The target was a topoisomerase C-terminal repeat-containing protein from Erysipelotrichaceae.

Target sequence, possibly a single domain: MKNDSKLGVCPLCGNDVINSMYSWYCVENGRSCDFKLPHSIPHGFGDKRKLIRLEEEEARALIEGGSIVRELVSKTGTPYKARLKLSIREDAAGHHWSNLKWDSFAD

Starting nanobody, numbered sequentially along the chain: EVQLVESGGGVVQPGGSLRLSCAASGFTVSDQAMYWYRQAAGIERELIASIYVRVGTDYVKSVKGRFTISRDNSENTMYLQMNSLRAEDTGLYYCAKRAPRSDAPRPRGGRIYLYWGQGTLVTVSS

This is the structural model for those sequences.
């Protein structure tokens, strides 16, 4: 199934972000940009690290600077709700990586 | 034509503060990720701070908590507020933005697709 619909505006270069099989990525990826947001993105630390599957509406909110709400499990196993936001990190070689960061507790 | 002009460098004592400016033309500063790099004598340029479209900022460990990247769309200018300066912060400071893909030779310092300015010198000494 092909999907060319625009998710939103790239946080790196301002061009379109579009869907692909495993990620949303900037149309300039591999050329003048390297932005990518995986459909399933790791979150957490140590043995609590797991993949969070993002819906399209959630991915759109994230690249617009908004948050998504997820029920997470604390280090001691207690469930809680959190607001998560997109975080972009740049490695030493200049490549950009998308992560989720904890922003606040959600009701 | 894209141009980036850094200013605000100078000589300052350890513990002091400086605010660097990066005046931009040929594009709108809020529409793209922008960066600050620095270069000490004899080493390659080092990325120190990034600001992205709507999704925040990133810093290297050596400056996190002391430096703040920001931008002012009304002046089309990016800033670097540098506090608690140390001798090891001495160097030539550059602002940068992504460039379109190009056949041009790679710029020194490992960033293939960047425009940068001429740099502004920061000297931290007693």
């Amino acid at each position: 199934m092909k999907n060319d619909s625009k998710l939103g505006v790239c946080p790196l270069c301002g061009n379109d972000v579009i869907n692909s099989m495993y990620s949303w990525y900037c149309v300039e990826n591999g050329r003048s940009c390297d932005f990518k947001l995986p459909h399933s993105i790791p979150h957490g630390f140590g043995d609590k690290r797991k993949l969070i599957r993002l819906e399209e509406e959630e991915a759109r909110a994230l690249i617009e600077g908004g948050s998504i709400v997820r029920e997470l499990v604390s280090k001691t196993g207690t469930p809680y709700k959190a607001r998560l936001k997109l975080s972009i990190r740049e490695d030493a070689a200049g490549h950009h990586w998308s992560n989720l960061k904890w922003d606040s507790f959600a009701d | 034509e894209v141009q980036l002009v850094e200013s605000g460098g100078g000589v300052v004592q350890p513990g002091g503060s400086l605010r660097l400016s990066c005046a931009a033309s040929g594009f709108t500063v809020s529409d793209q990720a922008m960066y600050w790099y620095r270069q000490a004598a004899g080493i390659e340029r080092e990325l120190i701070a990034s600001i992205y479209v709507r999704v925040g900022t990133d810093y290297v460990k050596s400056v996190k908590g002391r430096f703040t990247i920001s931008r002012d769309n009304s002046e089309n200018t990016m800033y670097l507020q540098m506090n608690s300066l140390r001798a090891e912060d001495t160097g030539l400071y550059y602002c940068a933005k992504r460039a379109p893909r190009s056949d041009a030779p790679r710029p020194r310092g490992g960033r293939i697709y960047l425009y940068w300015g001429q740099g502004t010198l920061v000297t931290v000494s007693s």

All structures and effects on binding were computed, not measured.

The first step, R54N in CDR2, left predicted binding about the same. Asparagine rested against target E64 as arginine had, and binder Y52 gained contact with target P11. The positive charge therefore seemed dispensable despite the acidic neighbour. The starting design was retained.

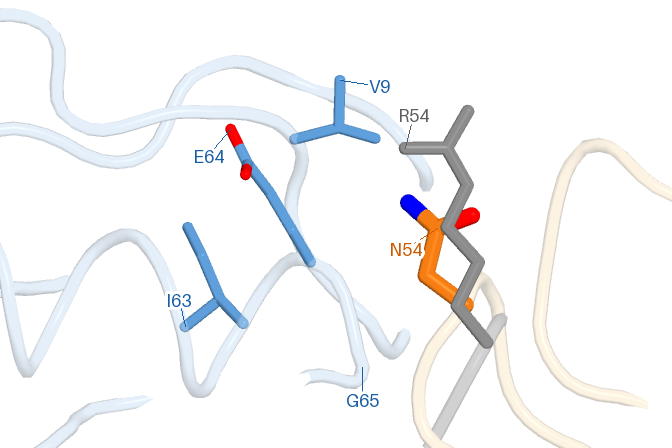
R54N near target E64, with the old side chain gray, the new one orange and target residues blue. Throughout, dashed lines are the polar contacts of just the one model drawn; the text counts only contacts that most of the models share.

With Y52H/V55M, the modelled interface deteriorated sharply. These CDR2 residues had covered a largely hydrophobic patch, Y52 lying against target L12, I88 and H96, and V55 against target P11, I63, L86 and I88. The variant could not be placed reliably, so a poor fit of the more polar histidine or the longer methionine remained conjecture.

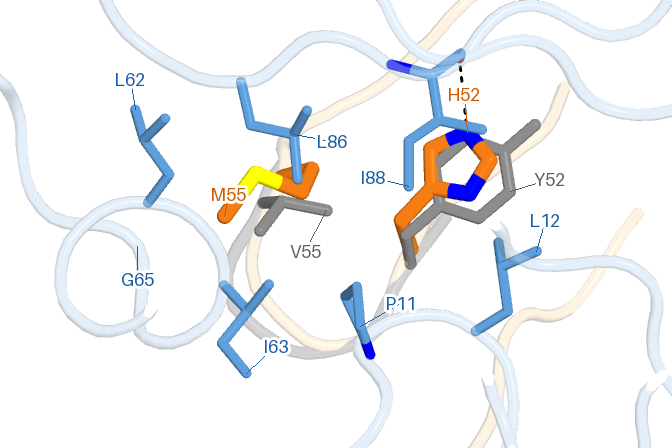
Y52H/V55M among target P11, L12, I63, L86 and I88.

A33V/V55E was predicted to bind far worse and gave no dependable pose. In CDR1, A33 had nestled against target L12, their backbones hydrogen-bonded. A branched valine may have crowded that pairing, or glutamate may have paid the cost of burying a charge in the hydrophobic site of binder V55.

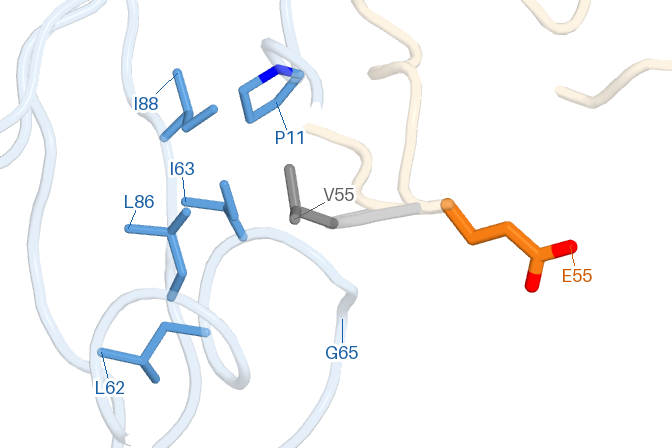
V55E laid onto the earlier pose, beside target P11, I63, L86 and I88.

In CDR3, R98Y/P100T made little difference to expected affinity and was not kept. R98 had formed a salt bridge with target D34 and a hydrogen bond to the backbone of target S32. Tyrosine instead lay against target H96 and hydrogen-bonded to target E90 and the G94 backbone, apparently an even trade. Binder position 100 only grazed the target with either side chain.

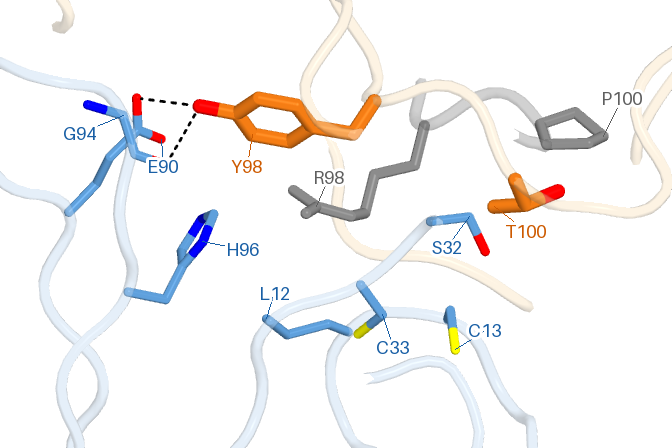
R98Y/P100T near target S32, E90, G94 and H96.

Y52F/V55T was predicted to impair binding severely. No trustworthy pose emerged, although both replacements roughly preserved shape. Phenylalanine removed a hydroxyl capable of hydrogen bonding, while threonine introduced one where valine had met nonpolar target residues. Either could have been responsible.

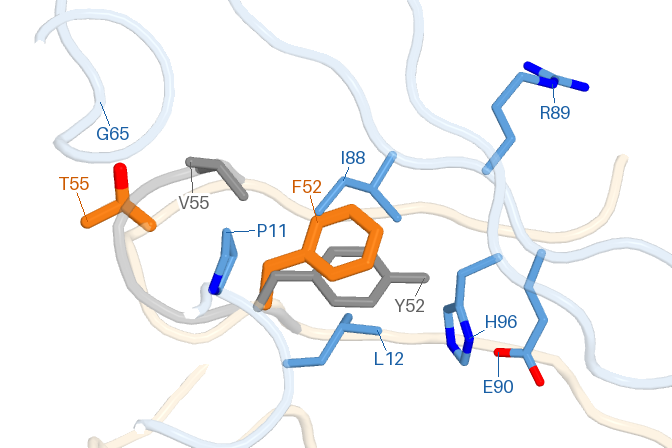
Y52F/V55T laid onto the earlier pose, near target P11, L12, I88 and H96.

Y52M/V55I was expected to reduce affinity, and its position on the target was again uncertain. Both new side chains were hydrophobic, which suggested that the patch around target L12 and I88 also demanded a particular shape, whether the tyrosine ring, the compact valine or both.

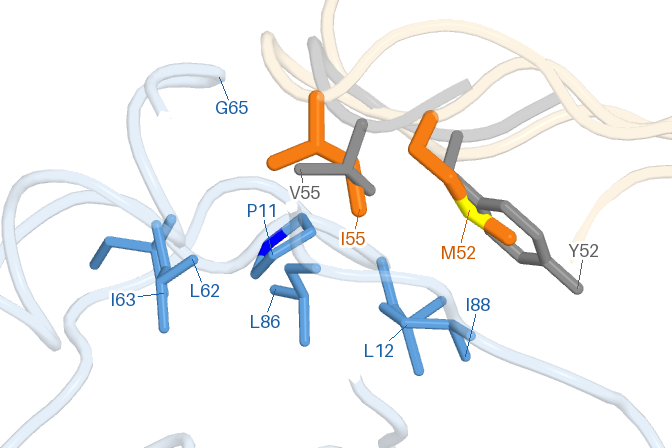
Y52M/V55I among target P11, L12, I63, L86 and I88.

V53I, in CDR2, was predicted to improve binding. Isoleucine preserved both the backbone hydrogen bond and the packing with target P11, and also reached target C13. Its extra carbon plausibly covered more surface while retaining the branched shape of valine. This variant became the best design so far.

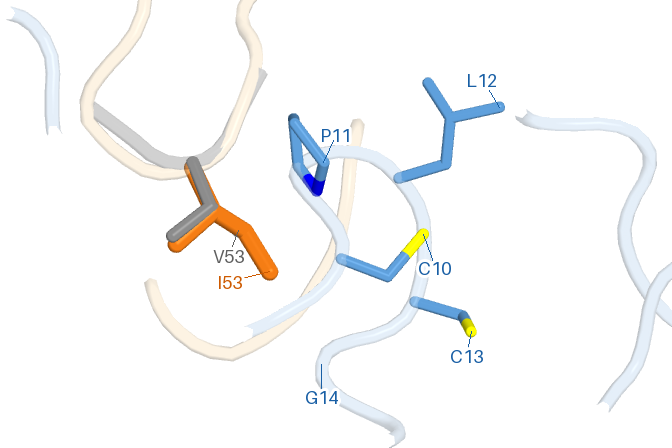
V53I beside target P11, L12 and C13.

The modelled interface improved with Y35W/G109S, and both replacements were carried forward. In CDR1, Y35 had hydrogen-bonded to target H96, whereas tryptophan only brushed target L12, E90 and H96. In CDR3, serine lost the glycine's faint contact with target H95. These local changes did not explain the gain. It may have been indirect, since binder R98 now lay against target C13 and hydrogen-bonded to target S32, although binder R101 also approached the like charge of target R31.

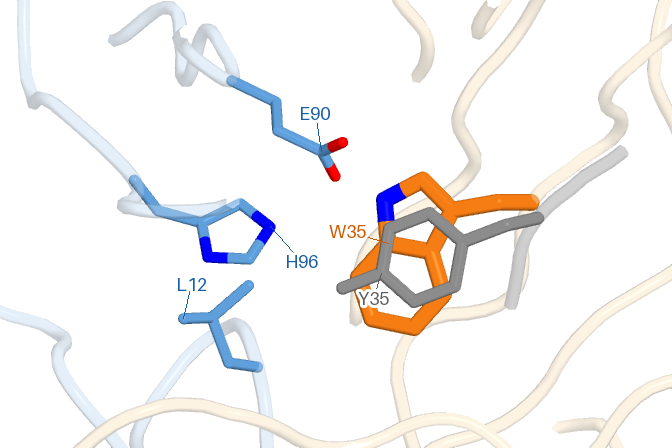
Y35W near target L12, E90 and H96.

R98S/P107T was predicted to bind about as well as the best design so far, which stayed in place. Serine maintained contact with target C13 and exchanged the hydrogen bond to target S32 for one to the target L12 backbone. Threonine bonded to the backbone of target R31, where proline had made no lasting contact, and binder R106 took over from R101 beside that target arginine. CDR3 seemed able to rearrange its contacts without net benefit.

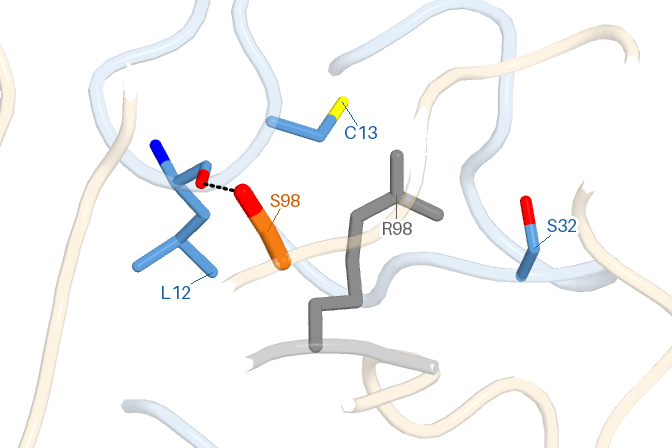
R98S beside target L12, C13 and S32.

Expected affinity hardly moved with D103S, and it was not adopted. Neither aspartate nor serine engaged the target consistently from this CDR3 position, so the charge probably mattered little.

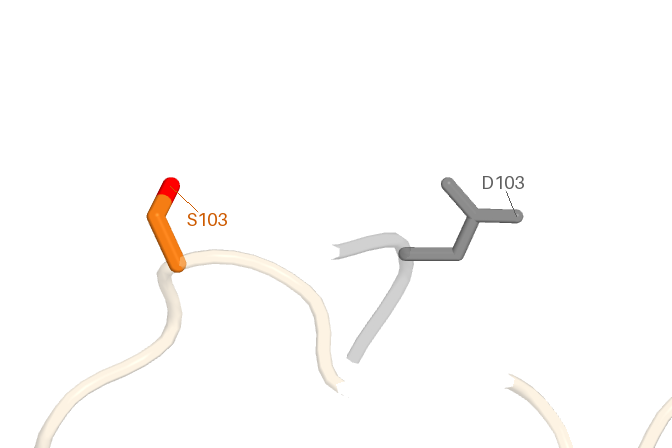
D103S, with the old binder laid onto the new pose and no target residue close enough to draw.

W35Q/I53V was expected to reduce affinity greatly. The pose shifted, and glutamine lost the tryptophan's light contacts, while valine held target P11 as isoleucine had. Binder R98 swapped target C13 and S32 for a salt bridge with target D34, and binder I112 left target C33. Undoing V53I probably contributed, and the bulk of tryptophan may have helped seat CDR3, but the two effects were not separated.

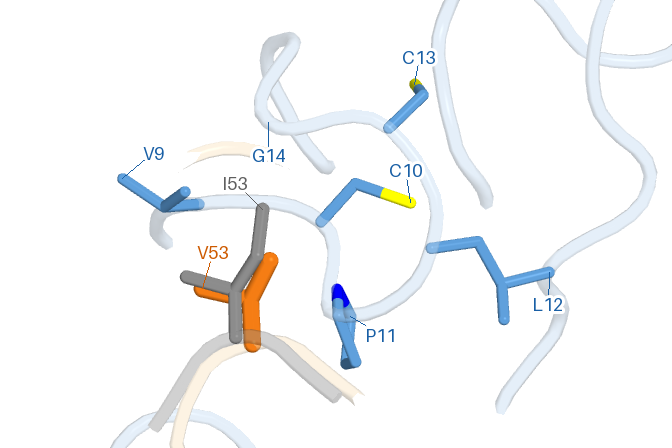
I53V beside target P11, L12 and C13.

Predicted binding worsened with R98Y/R111K. Tyrosine lay against target L12 and C13 but lacked the arginine's hydrogen bond to target S32. Further along CDR3, lysine gave up a hydrogen bond to the target A93 backbone and only skimmed target R31 and H95. Losing these polar links may have loosened the loop.

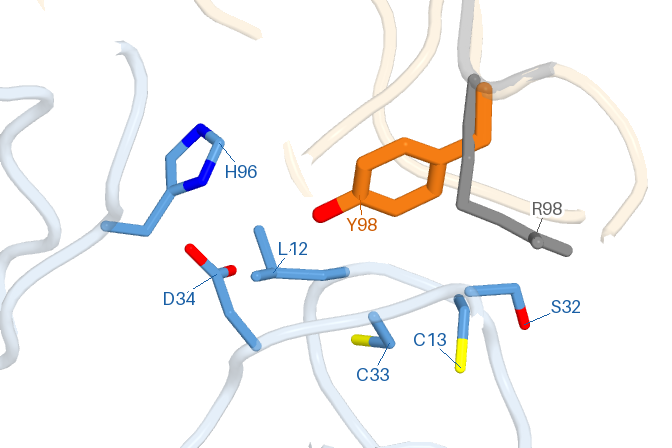
R98Y near target L12, C13 and S32.

P107G/R111K left the modelled interface about as good as before and was set aside. Binder position 107 made no steady contact with either residue, and lysine again lost the bond to target A93. That bond thus seemed expendable, hinting that the preceding decline involved R98Y or the combination.

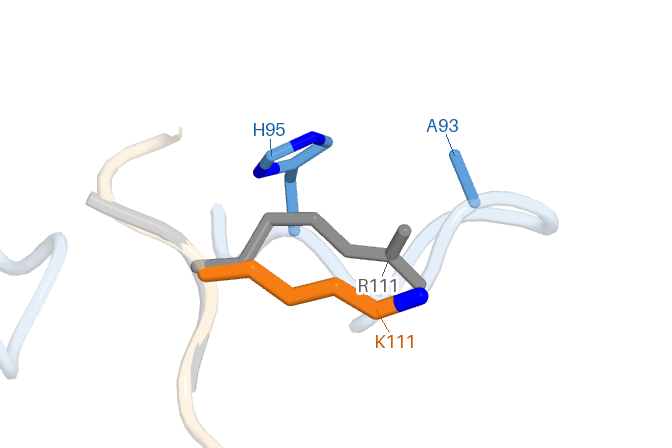
R111K near target A93 and H95.

D31Y/V55S was predicted to impair binding. In CDR1, tyrosine lost the aspartate's marginal contact with target C13 and G14, while in CDR2 serine withdrew from target P11, I63 and L86. New links from binder T57 to target K101, and from binder D58 to target S87 and K101, did not compensate. Lost hydrophobic packing was the likelier cause, though V55S was not tested alone.

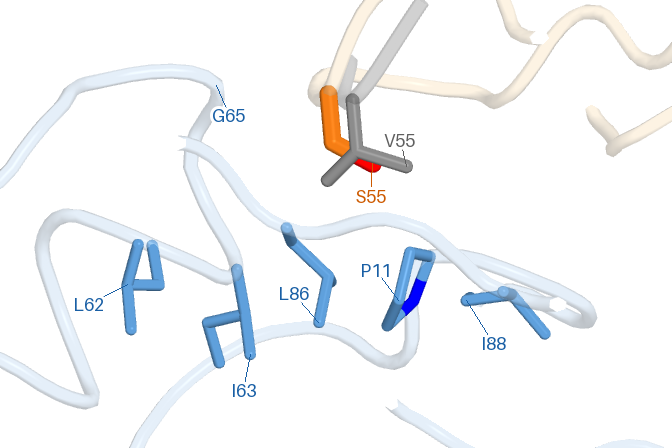
V55S near target P11, I63, L86 and I88.

T57S/S109G was expected to enhance affinity and became the best design so far. In CDR2, serine grazed target K101 just as threonine had. The restored glycine made a backbone hydrogen bond to target H95, and binder R111 gained a salt bridge with target E90 and contact with target G94. Glycine's flexibility may have let CDR3 settle closer, although T57S could have shared the credit.

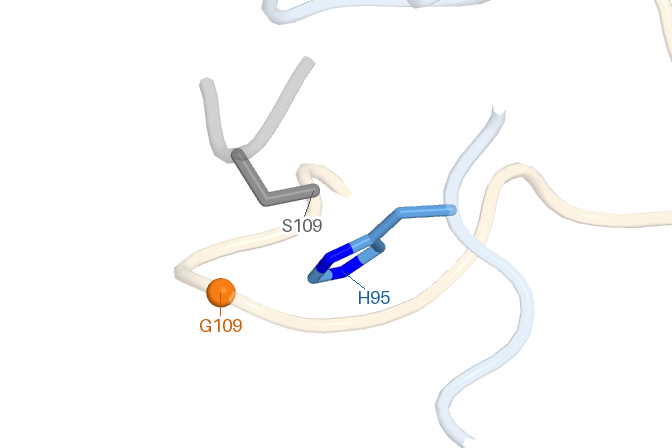
S109G near target H95, with the old binder laid onto the new pose.

A33M/R54L was predicted to bind much worse, with no credible pose to inspect. Methionine may have been too large for the close approach of binder A33 to target L12, in line with the earlier variant containing A33V. Leucine also put a nonpolar group where arginine had met target E64.

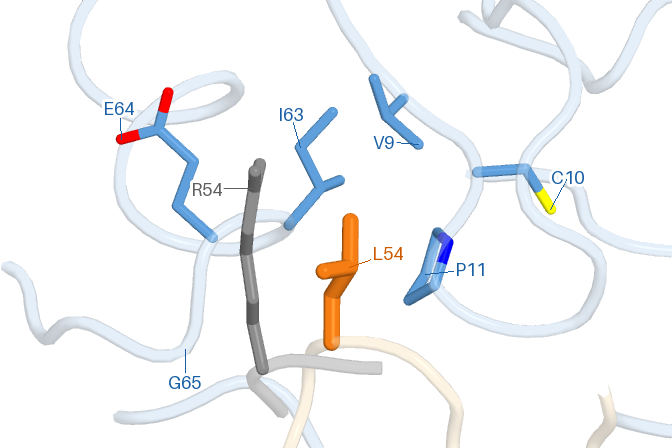
R54L near target V9, I63 and E64.

Under R54Y/G109E, the modelled interface deteriorated greatly. Tyrosine retained target E64 and added target V9, but glutamate lost the backbone bond to target H95. Binder R111 also lost its salt bridge with target E90, and binder R98 its packing against target S32 and C33. CDR2 gained hydrogen bonds to target S87 and K101, so the pattern pointed to a disturbed CDR3, without isolating G109E.

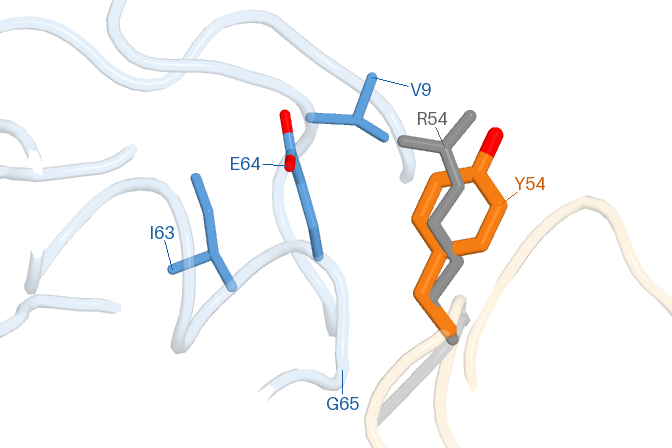
R54Y beside target V9 and E64.

I112Q was expected to reduce affinity and was not kept. From CDR3, isoleucine had fitted against target C33, D34 and H96, whereas glutamine found no stable partner. Binder D58 gained hydrogen bonds to target S87 and the I88 backbone, but these apparently could not replace the nonpolar packing.

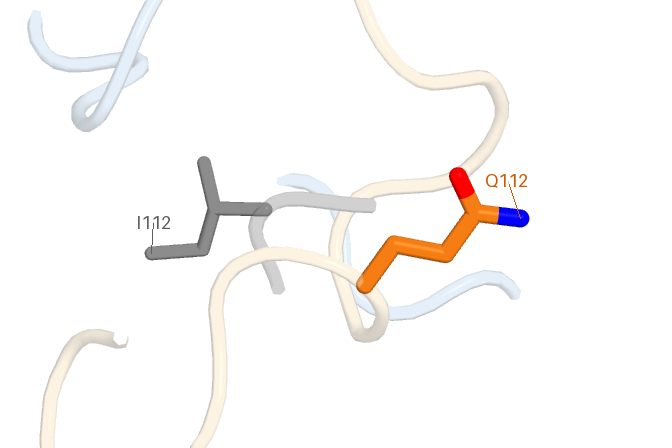
I112Q, with the old binder laid onto the new pose and no target residue close enough to draw.

The best design overall came from the T57S/S109G step and differed from the start by Y35W/V53I/T57S. It was predicted to bind far better than the start, with moderate confidence in its modelled interface.

Final nanobody: EVQLVESGGGVVQPGGSLRLSCAASGFTVSDQAMWWYRQAAGIERELIASIYIRVGSDYVKSVKGRFTISRDNSENTMYLQMNSLRAEDTGLYYCAKRAPRSDAPRPRGGRIYLYWGQGTLVTVSS

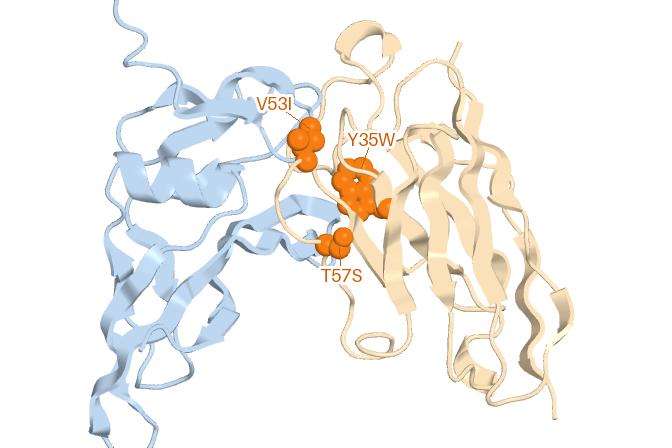
The final complex, with the target pale blue, the binder pale orange and the Y35W/V53I/T57S side chains as orange spheres.

Overall, the predictions favored a binder that paired backbones with target P11 and L12 and covered the adjoining hydrophobic patch. Binder A33 and I53 made those backbone bonds, with a small residue apparently preferred at 33 and isoleucine ahead of valine at 53. Aromatic Y52 covered target P11, L12 and I88 and hydrogen-bonded to the I88 backbone, while compact V55 met target P11, I63 and L86. Tryptophan seemed to suit binder position 35 despite its light contacts, and the contribution of binder S57 was unresolved.

In CDR3, the models favored nonpolar I112 against target C33, D34 and H96, and glycine at 109 beside target H95. Binder R111 and the framework residues Y37 and L47 gathered around target E90. Binder positions 54, 98 and 111 accepted some alternatives, and 100, 103 and 107 changed without evident cost. The predictions argued against glutamine at binder position 112 and, on the weaker evidence of paired replacements, against enlarging A33, replacing Y52, making V55 larger or polar, or placing glutamine at 35 or glutamate at 109.